# Fitting a minibinder to a DUF357 protein

How does a binder cover a surface that is both greasy and charged? This site, on a helical DUF357 domain-containing protein from the DPANN group, mixes aromatic and aliphatic side chains with acids and bases. Burying the first kind is usually favorable, while burying a charge without a partner is costly.

Target sequence: MYSKNNTEIELESQTIKWLKKAKKKLEEHKNKKNQKKFIIKNADCYIKDTYYFLEQNDYIRGFESIIWAWALLEIGE

Starting minibinder, 92 residues: NEEARRRRRERLRELVRLLSPEIFEKLAKVIAKLGAEIVPDDKKFYKVLLKDYVEQLEDAEDEEDDSPENEAEIKRLKILIKAVENILKKNQ

A model of the two together, with the target as the first chain:
């Protein structure tokens, strides 16, 4: 109904950008010989939550969810 | 919204079971730093997150649950809150 404010526009844009990055990094983790299953499982859950929050127009929790996914993947390297 | 609170709490409790306090603190710092580098109005983002984490802490403290799992959740929430508060103070 009403349009997004400037913060929501930027958060949505960044969330979509980092979704692409996180999905690629997740696939890289899946292809490692000594993959860490709990990192993969939990990062995937946060990626799914990102989509959930975007569908609900909750761009703050959407962005939160994707930076949790990324941070897990970073920690798991 | 209630569904959002349940989803976020469920995710946190899973990580609480899997990660030591030391690794969790490292994760919390990465999350805080990354958010601050990316969002153009990071104060609004972090003020909402701080409110969310404080509400989750209050929920966990108000439950009649003295289990080690609940105590670990409280500890991790305090780590997250501190990390977010540090970002807000640094950017003041």
């Amino acid at each position: 109904m009403y349009s997004k404010n400037n913060t929501e526009i930027e958060l949505e844009s960044q969330t979509i950008k980092w979704l692409k990055k996180a999905k690629k990094k997740l696939e890289e983790h899946k292809n490692k010989k000594n993959q860490k299953k709990f990192i993969i499982k939990n990062a995937d859950c946060y990626i799914k939550d990102t989509y959930y929050f975007l569908e609900q127009n909750d761009y703050i929790r959407g962005f939160e969810s994707i930076i949790w996914a990324w941070a897990l993947l970073e920690i798991g390297e | 919204n209630e569904e959002a609170r349940r989803r976020r709490r469920e995710r946190l409790r899973e990580l609480v079971r899997l990660l030591s306090p030391e690794i969790f603190e490292k994760l919390a710092k990465v999350i805080a730093k990354l958010g601050a580098e990316i969002v153009p109005d990071d104060k609004k983002f972090y003020k909402v997150l701080l409110k969310d984490y404080v509400e989750q802490l209050e929920d966990a403290e108000d439950e009649e649950d003295d289990s080690p799992e609940n105590e670990a959740e409280i500890k991790r929430l305090k780590i997250l809150i501190k990390a977010v508060e540090n970002i807000l103070k640094k950017n003041q």

Every structure here, and every gain or loss in binding, is computed rather than measured. Each design makes swaps in the baseline, the best binder so far, and is compared with it.

## Lys44Glu

Q: Is Lys44Glu predicted to make the binder less sticky?

A: Yes, far less, so the baseline stays. Lys44, in the binder's third helix, rests against the target's Thr7. With glutamate, no reliable binding arrangement emerges. The reversed charge may sit poorly on this acid-rich target.

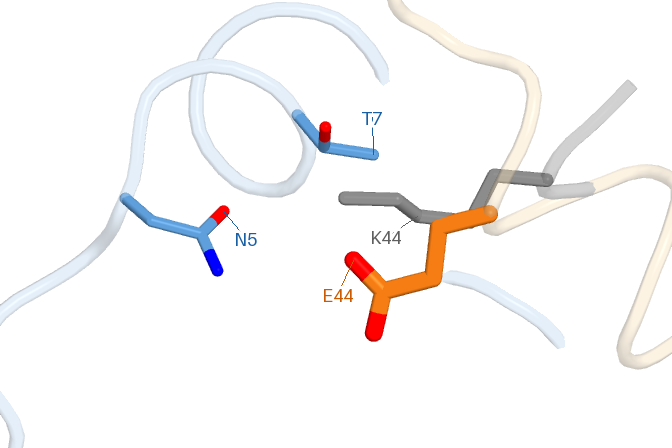
Lys44Glu near target Asn5 and Thr7, with the old side chain gray, the new one orange and target residues blue. Each close-up shows one of several predicted models, with close polar atoms joined by dashes; the text goes by what most predictions agree on, which may be fewer bonds.

## Val39Phe

Q: Is Val39Phe a neutral change for predicted binding?

A: No, it is strongly detrimental and is dropped. Val39, in a binder loop, lies against the target's Leu11 and Phe63. Phenylalanine seems chemically suited to those neighbors, yet the complex cannot be modelled with confidence, and the contacts leave this unexplained.

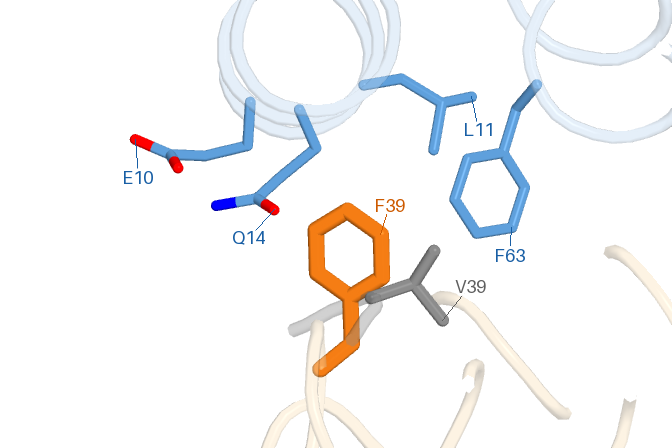
Val39Phe with target Glu10, Leu11, Gln14 and Phe63.

## Leu49Phe

Q: Does Leu49Phe make the modelled association less stable?

A: Yes, much less, and leucine stays. In the third helix, Leu49 touches the target's Glu64. The ring also reaches target Ile60, but the binder's Phe45 loses target Glu64 and Ile67, which suggests crowding.

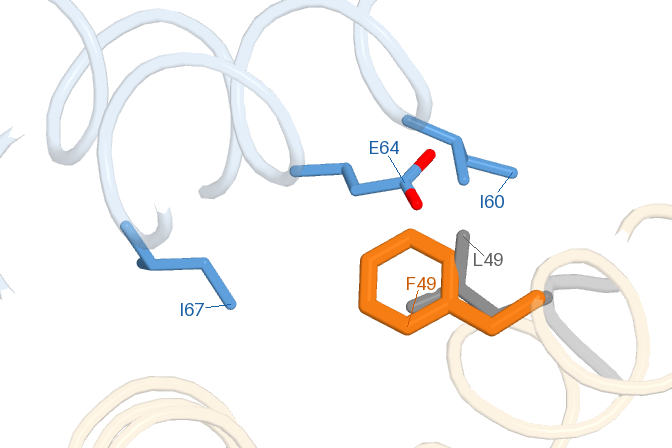
Leu49Phe with target Ile60, Glu64 and Ile67.

## Arg7Leu

Q: Does Arg7Leu improve complementarity with the target?

A: No, predicted binding worsens sharply, and the swap is discarded. Arg7, in the first helix, forms a salt bridge with the target's Asp49 and leans on its Tyr52. Leucine leaves the binder's placement uncertain, plausibly because it cannot pair with the acid.

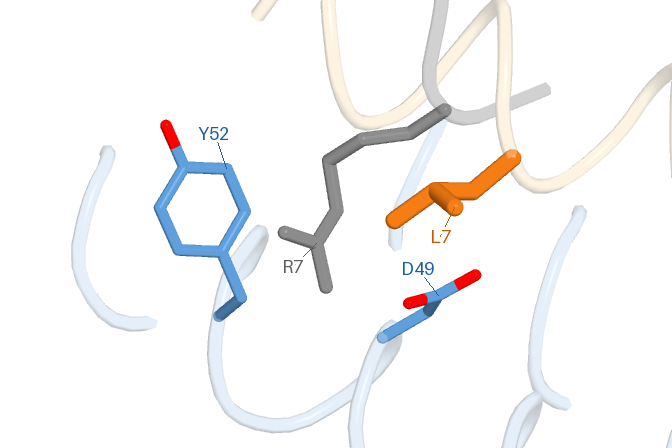
Arg7Leu with target Asp49 and Tyr52.

## Arg8Trp

Q: With Arg8Trp, is the binder expected to become less sticky?

A: Yes, far less, so arginine stays. Arg8 in the first helix pairs with the target's Glu64 and lies against its Phe53 and Arg61, despite the latter's like charge. Tryptophan touches all three, reaches target Asp49 and hydrogen-bonds to target Ser65. But the binder shifts, and the salt bridges from its positions 7 and 8 vanish, probably outweighing the new contacts.

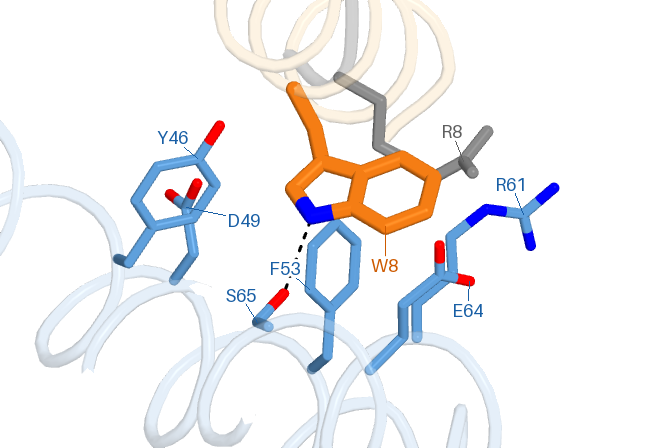
Arg8Trp with target Asp49, Phe53, Arg61, Glu64 and Ser65.

## Glu14Asp, Leu18Phe and Leu27Tyr

Q: Are Glu14Asp, Leu18Phe and Leu27Tyr together neutral for predicted binding?

A: No, they are highly detrimental, and none is kept. In the first helix, Asp14 touches target Asn42 instead of pairing with target Lys41, while Phe18 extends from target Phe38 to Ile39 and Leu72. In the second, Tyr27 trades target Leu72 and Ile75 for a hydrogen bond to Glu74. That helix loses other nonpolar contacts too, but no single swap can be blamed.

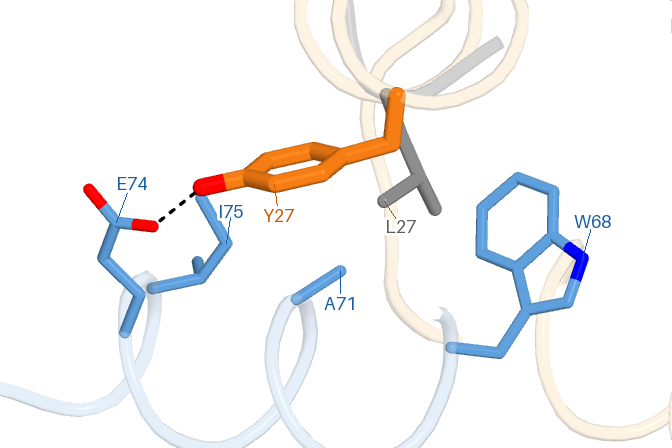
Leu27Tyr with target Trp68, Ala71, Glu74 and Ile75, the old binder laid onto the new pose.

## Leu18Ala, Ile38Thr and Val39Phe

Q: Do Leu18Ala, Ile38Thr and Val39Phe make the modelled association less stable?

A: No, it becomes more stable, and this is the new baseline. Ala18 still touches the target's Phe38. Thr38, ending the second helix, keeps target Gln14 and Phe63 but releases Trp18. Phe39 adds target Glu10 and Gln14 to Leu11 and Phe63. Since Val39Phe fares badly alone, context matters: the smaller Thr38 may make room for the ring, though no design isolates that pair.

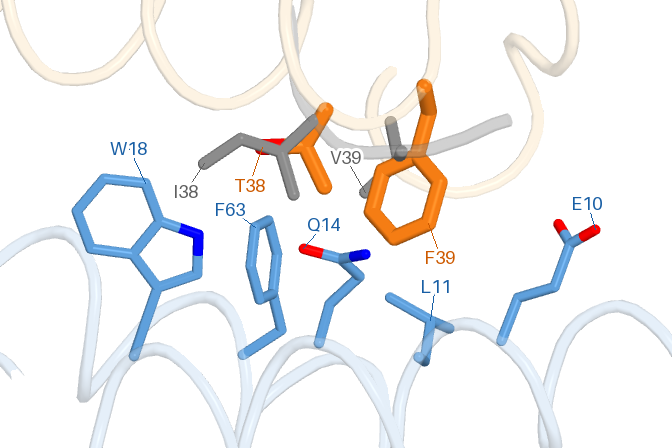
Val39Phe and Ile38Thr with target Glu10, Leu11, Gln14, Trp18 and Phe63.

## Gln56Glu

Q: Does Gln56Glu improve complementarity at the interface?

A: No, predicted binding worsens, and glutamine stays. Neither side chain at this third-helix position makes lasting contact with the target. The binder's Lys44 slips off target Thr7, but the contacts offer no clear cause.

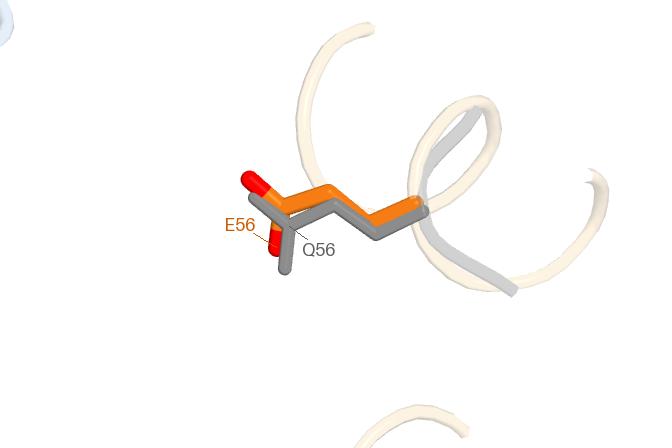
Gln56Glu, with no target residue close enough to draw.

## Tyr53Leu

Q: Is the Tyr53Leu variant predicted to be less sticky?

A: Yes, by a wide margin, so it is set aside. Tyr53 in the third helix hydrogen-bonds to the target's Glu64 and Trp68. Leucine can make neither bond, which may be why no convincing complex results.

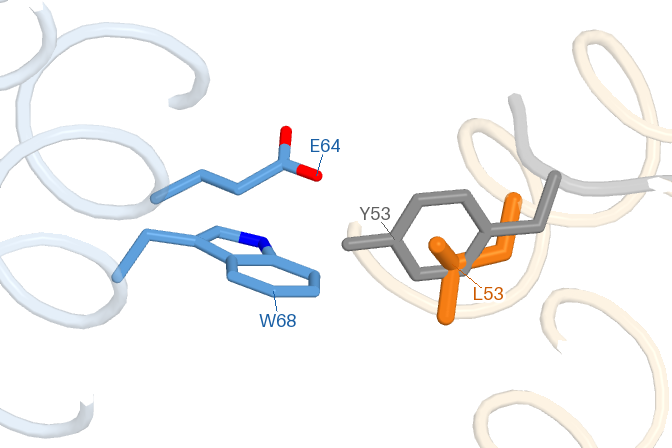
Tyr53Leu with target Glu64 and Trp68.

## Gly35Tyr

Q: Is Gly35Tyr neutral as far as predicted binding goes?

A: No, it is beneficial and joins the baseline. Gly35 in the second helix only grazes the target's Phe63. Tyrosine lies against Phe63 and Ile67 and hydrogen-bonds to Trp68, all on the target. It appears to fill vacant space while satisfying a polar group, although the binder's Phe24 and Ile31 give up some packing.

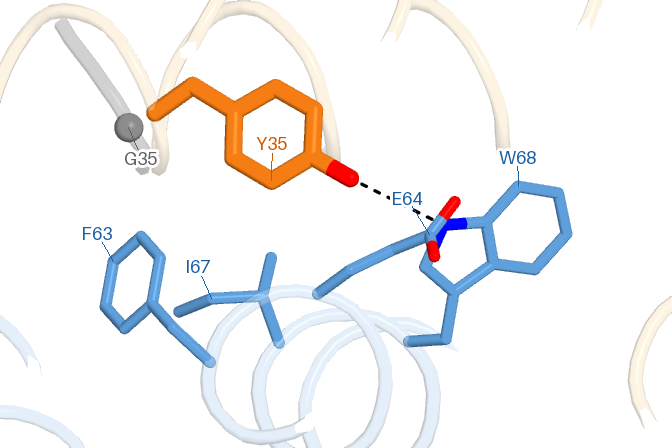
Gly35Tyr with target Phe63, Glu64, Ile67 and Trp68.

## Phe24Tyr

Q: Does Phe24Tyr make the predicted association less stable?

A: Yes, far less, and the baseline stands. Phe24 in the second helix now just brushes the target's Trp68, yet adding a hydroxyl leaves no trustworthy docked structure. So faint a contact does not explain this; the binder's own packing might be disturbed.

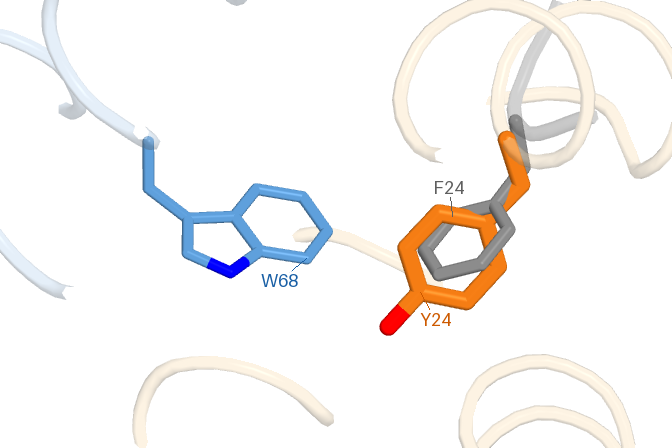
Phe24Tyr beside target Trp68.

## Arg7Ile, Leu15Phe and Leu80Met

Q: Do Arg7Ile, Leu15Phe and Leu80Met improve complementarity?

A: No, modelled binding is much worse, and all are dropped. Ile7 keeps the target's Tyr52 but loses the bridge to its Asp49. Phe15, in the first helix, holds target Asn42, Trp68 and Leu72 but loses Phe38 and Tyr46. Met80, in the fourth, touches target Trp68 as leucine does. The result echoes Arg7Leu, though the causes cannot be separated.

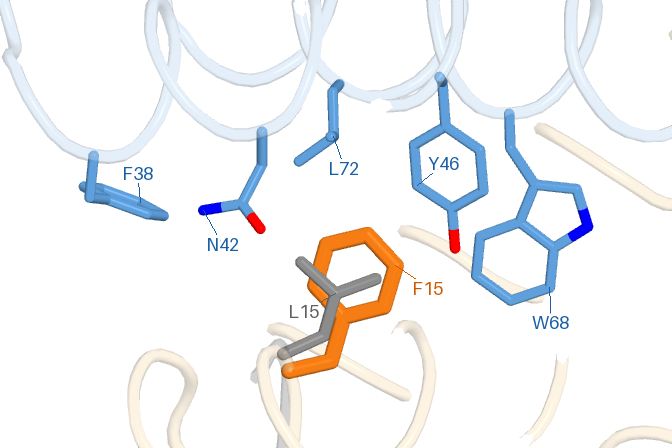
Leu15Phe with target Phe38, Asn42, Tyr46, Trp68 and Leu72.

## Phe45Val

Q: With Phe45Val, is the binder predicted to become less sticky?

A: No, it becomes stickier, and the swap enters the baseline. Phe45 in the third helix touches the target's Leu11, Ile60 and Phe63. Valine gives up Ile60, which the binder's Leu49 takes over, while binder Tyr53 settles against target Glu64. With rings now at binder positions 35 and 39, a smaller side chain may ease crowding around target Phe63.

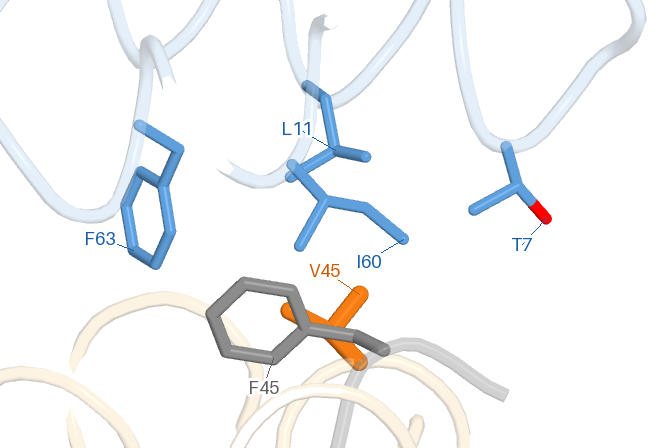
Phe45Val with target Thr7, Leu11, Ile60 and Phe63.

## Leu19Phe, Lys44Glu and Asp52Ser

Q: Is combining Leu19Phe, Lys44Glu and Asp52Ser neutral for predicted binding?

A: No, it is very detrimental and is not adopted. Phe19, in a loop, adds the target's Leu72 to its Phe38. Glu44 skims target Thr7, as the lysine now does. Ser52, in the third helix, touches target Ile60 instead of pairing with Arg61. The first helix also loses packing on target Tyr52 and Phe53. Either charge change could contribute.

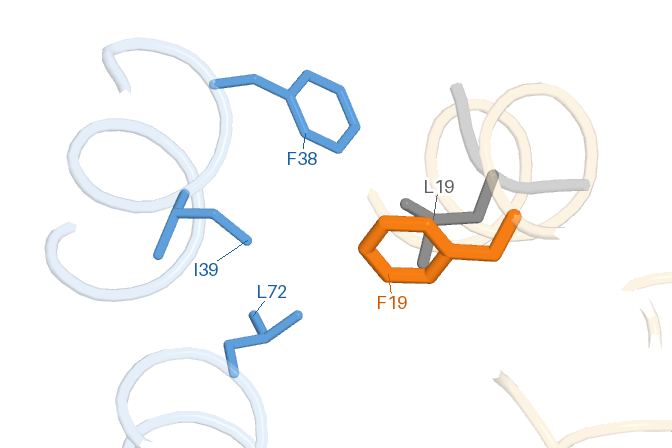
Leu19Phe with target Phe38, Ile39 and Leu72.

## Ile31Val

Q: Does Ile31Val make the computed association less stable?

A: Yes, so isoleucine stays. Ile31 in the second helix spans the target's Trp68 and Ala71. Valine, one carbon smaller, reaches only Trp68 and probably leaves a gap.

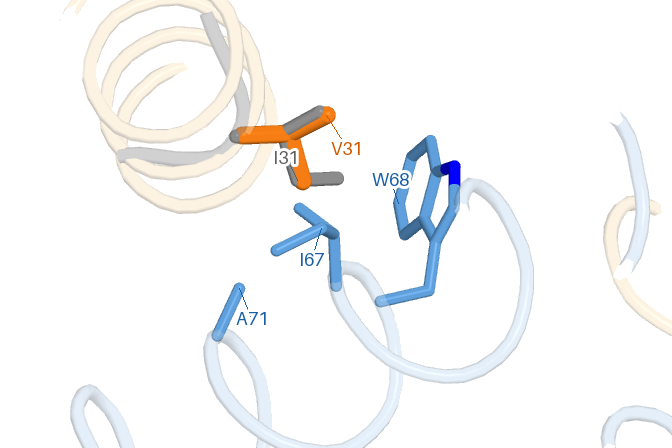
Ile31Val with target Ile67, Trp68 and Ala71.

## Asp52Ser

Q: Does Asp52Ser alone improve complementarity?

A: No, predicted binding worsens greatly, and aspartate stays. Serine again replaces the salt bridge to the target's Arg61 with a touch on its Ile60. The binder's Arg7 also loses target Asp49, and its Ala4 and Arg8 leave target Phe53. The missing bridge seems to help position the first helix as well.

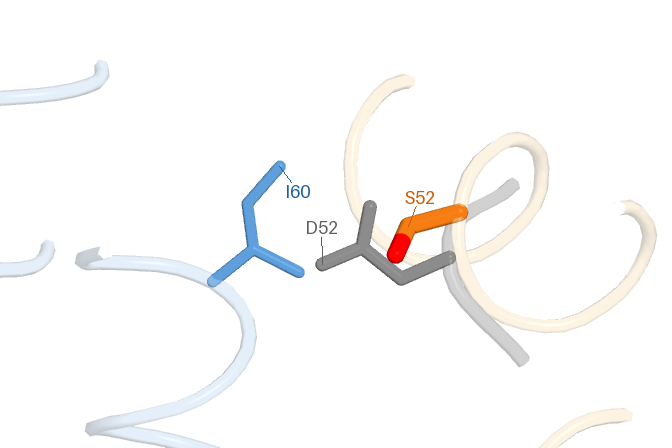
Asp52Ser near target Ile60, the old binder laid onto the new pose.

## Arg8Lys, Leu27Met and Val48Asp

Q: Are Arg8Lys, Leu27Met and Val48Asp predicted to make the binder less sticky?

A: Yes, and none is retained. Lys8 preserves arginine's contacts, and Met27 adds the target's Trp68. Asp48, in the third helix, puts a charge against target Ile60, where valine offers a nonpolar surface. That mismatch is a plausible but untested cause. Binder Tyr35 also loses its hydrogen bond to target Trp68.

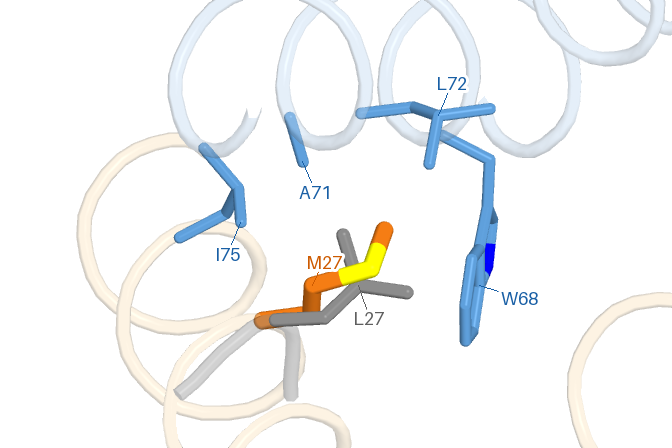
Leu27Met with target Trp68, Ala71, Leu72 and Ile75.

## Val48Leu, Leu49Asn and Tyr53Ile

Q: Are Val48Leu, Leu49Asn and Tyr53Ile neutral for modelled binding?

A: No, they are detrimental, and the baseline holds. Leu48 stays on the target's Ile60, but Asn49 lets go of it, and both Asn49 and Ile53 scarcely reach target Glu64. Tyrosine's hydrogen bonds to target Glu64 and Trp68 are gone, consistent with Tyr53Leu, though the blame may be shared.

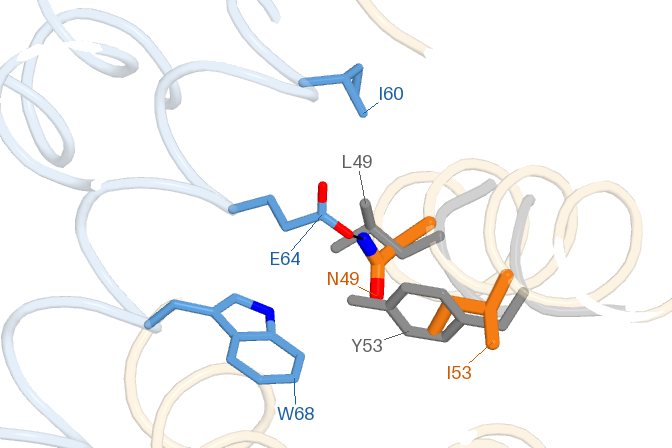
Leu49Asn and Tyr53Ile with target Ile60, Glu64 and Trp68.

## Glu3Arg, Arg11Ile and Leu15Lys

Q: Do Glu3Arg, Arg11Ile and Leu15Lys make the predicted association less stable?

A: Yes, so these first-helix swaps are left out. Position 3 loses its faint contact with the target's Tyr52. Ile11 leaves target Cys45 and Tyr46 for Tyr52, and touches Asp49 without arginine's salt bridge. Lys15 pairs with that aspartate instead, abandoning target Phe38, Asn42, Trp68 and Leu72. The binder shifts, and the new bridge apparently cannot repay the lost packing.

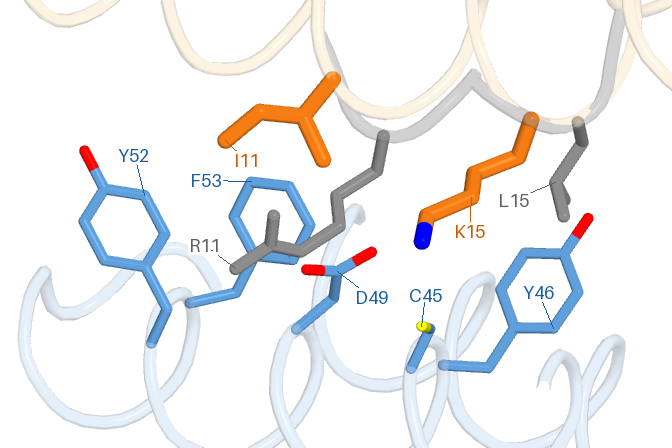
Leu15Lys and Arg11Ile with target Cys45, Tyr46, Asp49, Tyr52 and Phe53, the old binder laid onto the new pose.

## The resulting binder

The best design carries Leu18Ala, Gly35Tyr, Ile38Thr, Val39Phe and Phe45Val. It is predicted to bind far better than the start, with a confidently modelled interface.

Final sequence: NEEARRRRRERLRELVRALSPEIFEKLAKVIAKLYAETFPDDKKVYKVLLKDYVEQLEDAEDEEDDSPENEAEIKRLKILIKAVENILKKNQ

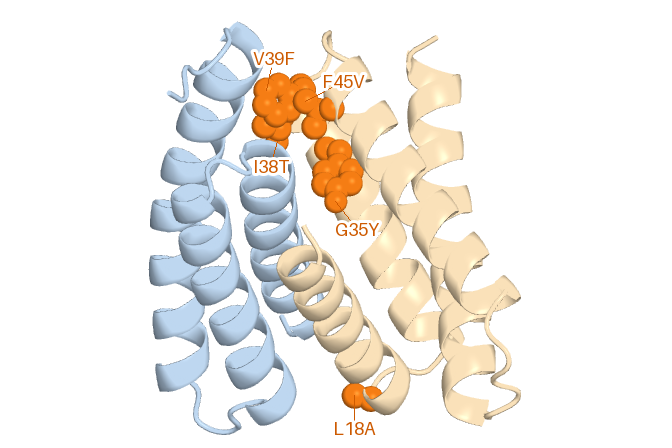
The final complex, target pale blue and binder pale orange, with side chains that differ from the start as orange spheres.

## What this target wants

The predictions favor matched charges: binder Arg7 and Arg11 against target Asp49, a basic residue at binder position 8 against target Glu64, and binder Asp52 against target Arg61. They also favor tyrosines at binder positions 35 and 53, which combine packing with hydrogen bonds to target Trp68.

Binder Leu15, Leu27 and Ile31 supply aliphatic cover around target Trp68, Ala71 and Leu72, as Val48 and Leu49 do for target Ile60. Around target Phe63, the models prefer a balance of sizes, with the binder's Tyr35 and Phe39 beside its smaller Thr38 and Val45.

The predictions argue against trading salt bridges for nonpolar contact, enlarging Leu49, trimming Ile31, adding a hydroxyl to Phe24, or placing glutamate at binder positions 44 or 56. A ring at position 39 is favored only with its accompanying swaps, so bulk is best judged together with its neighbors.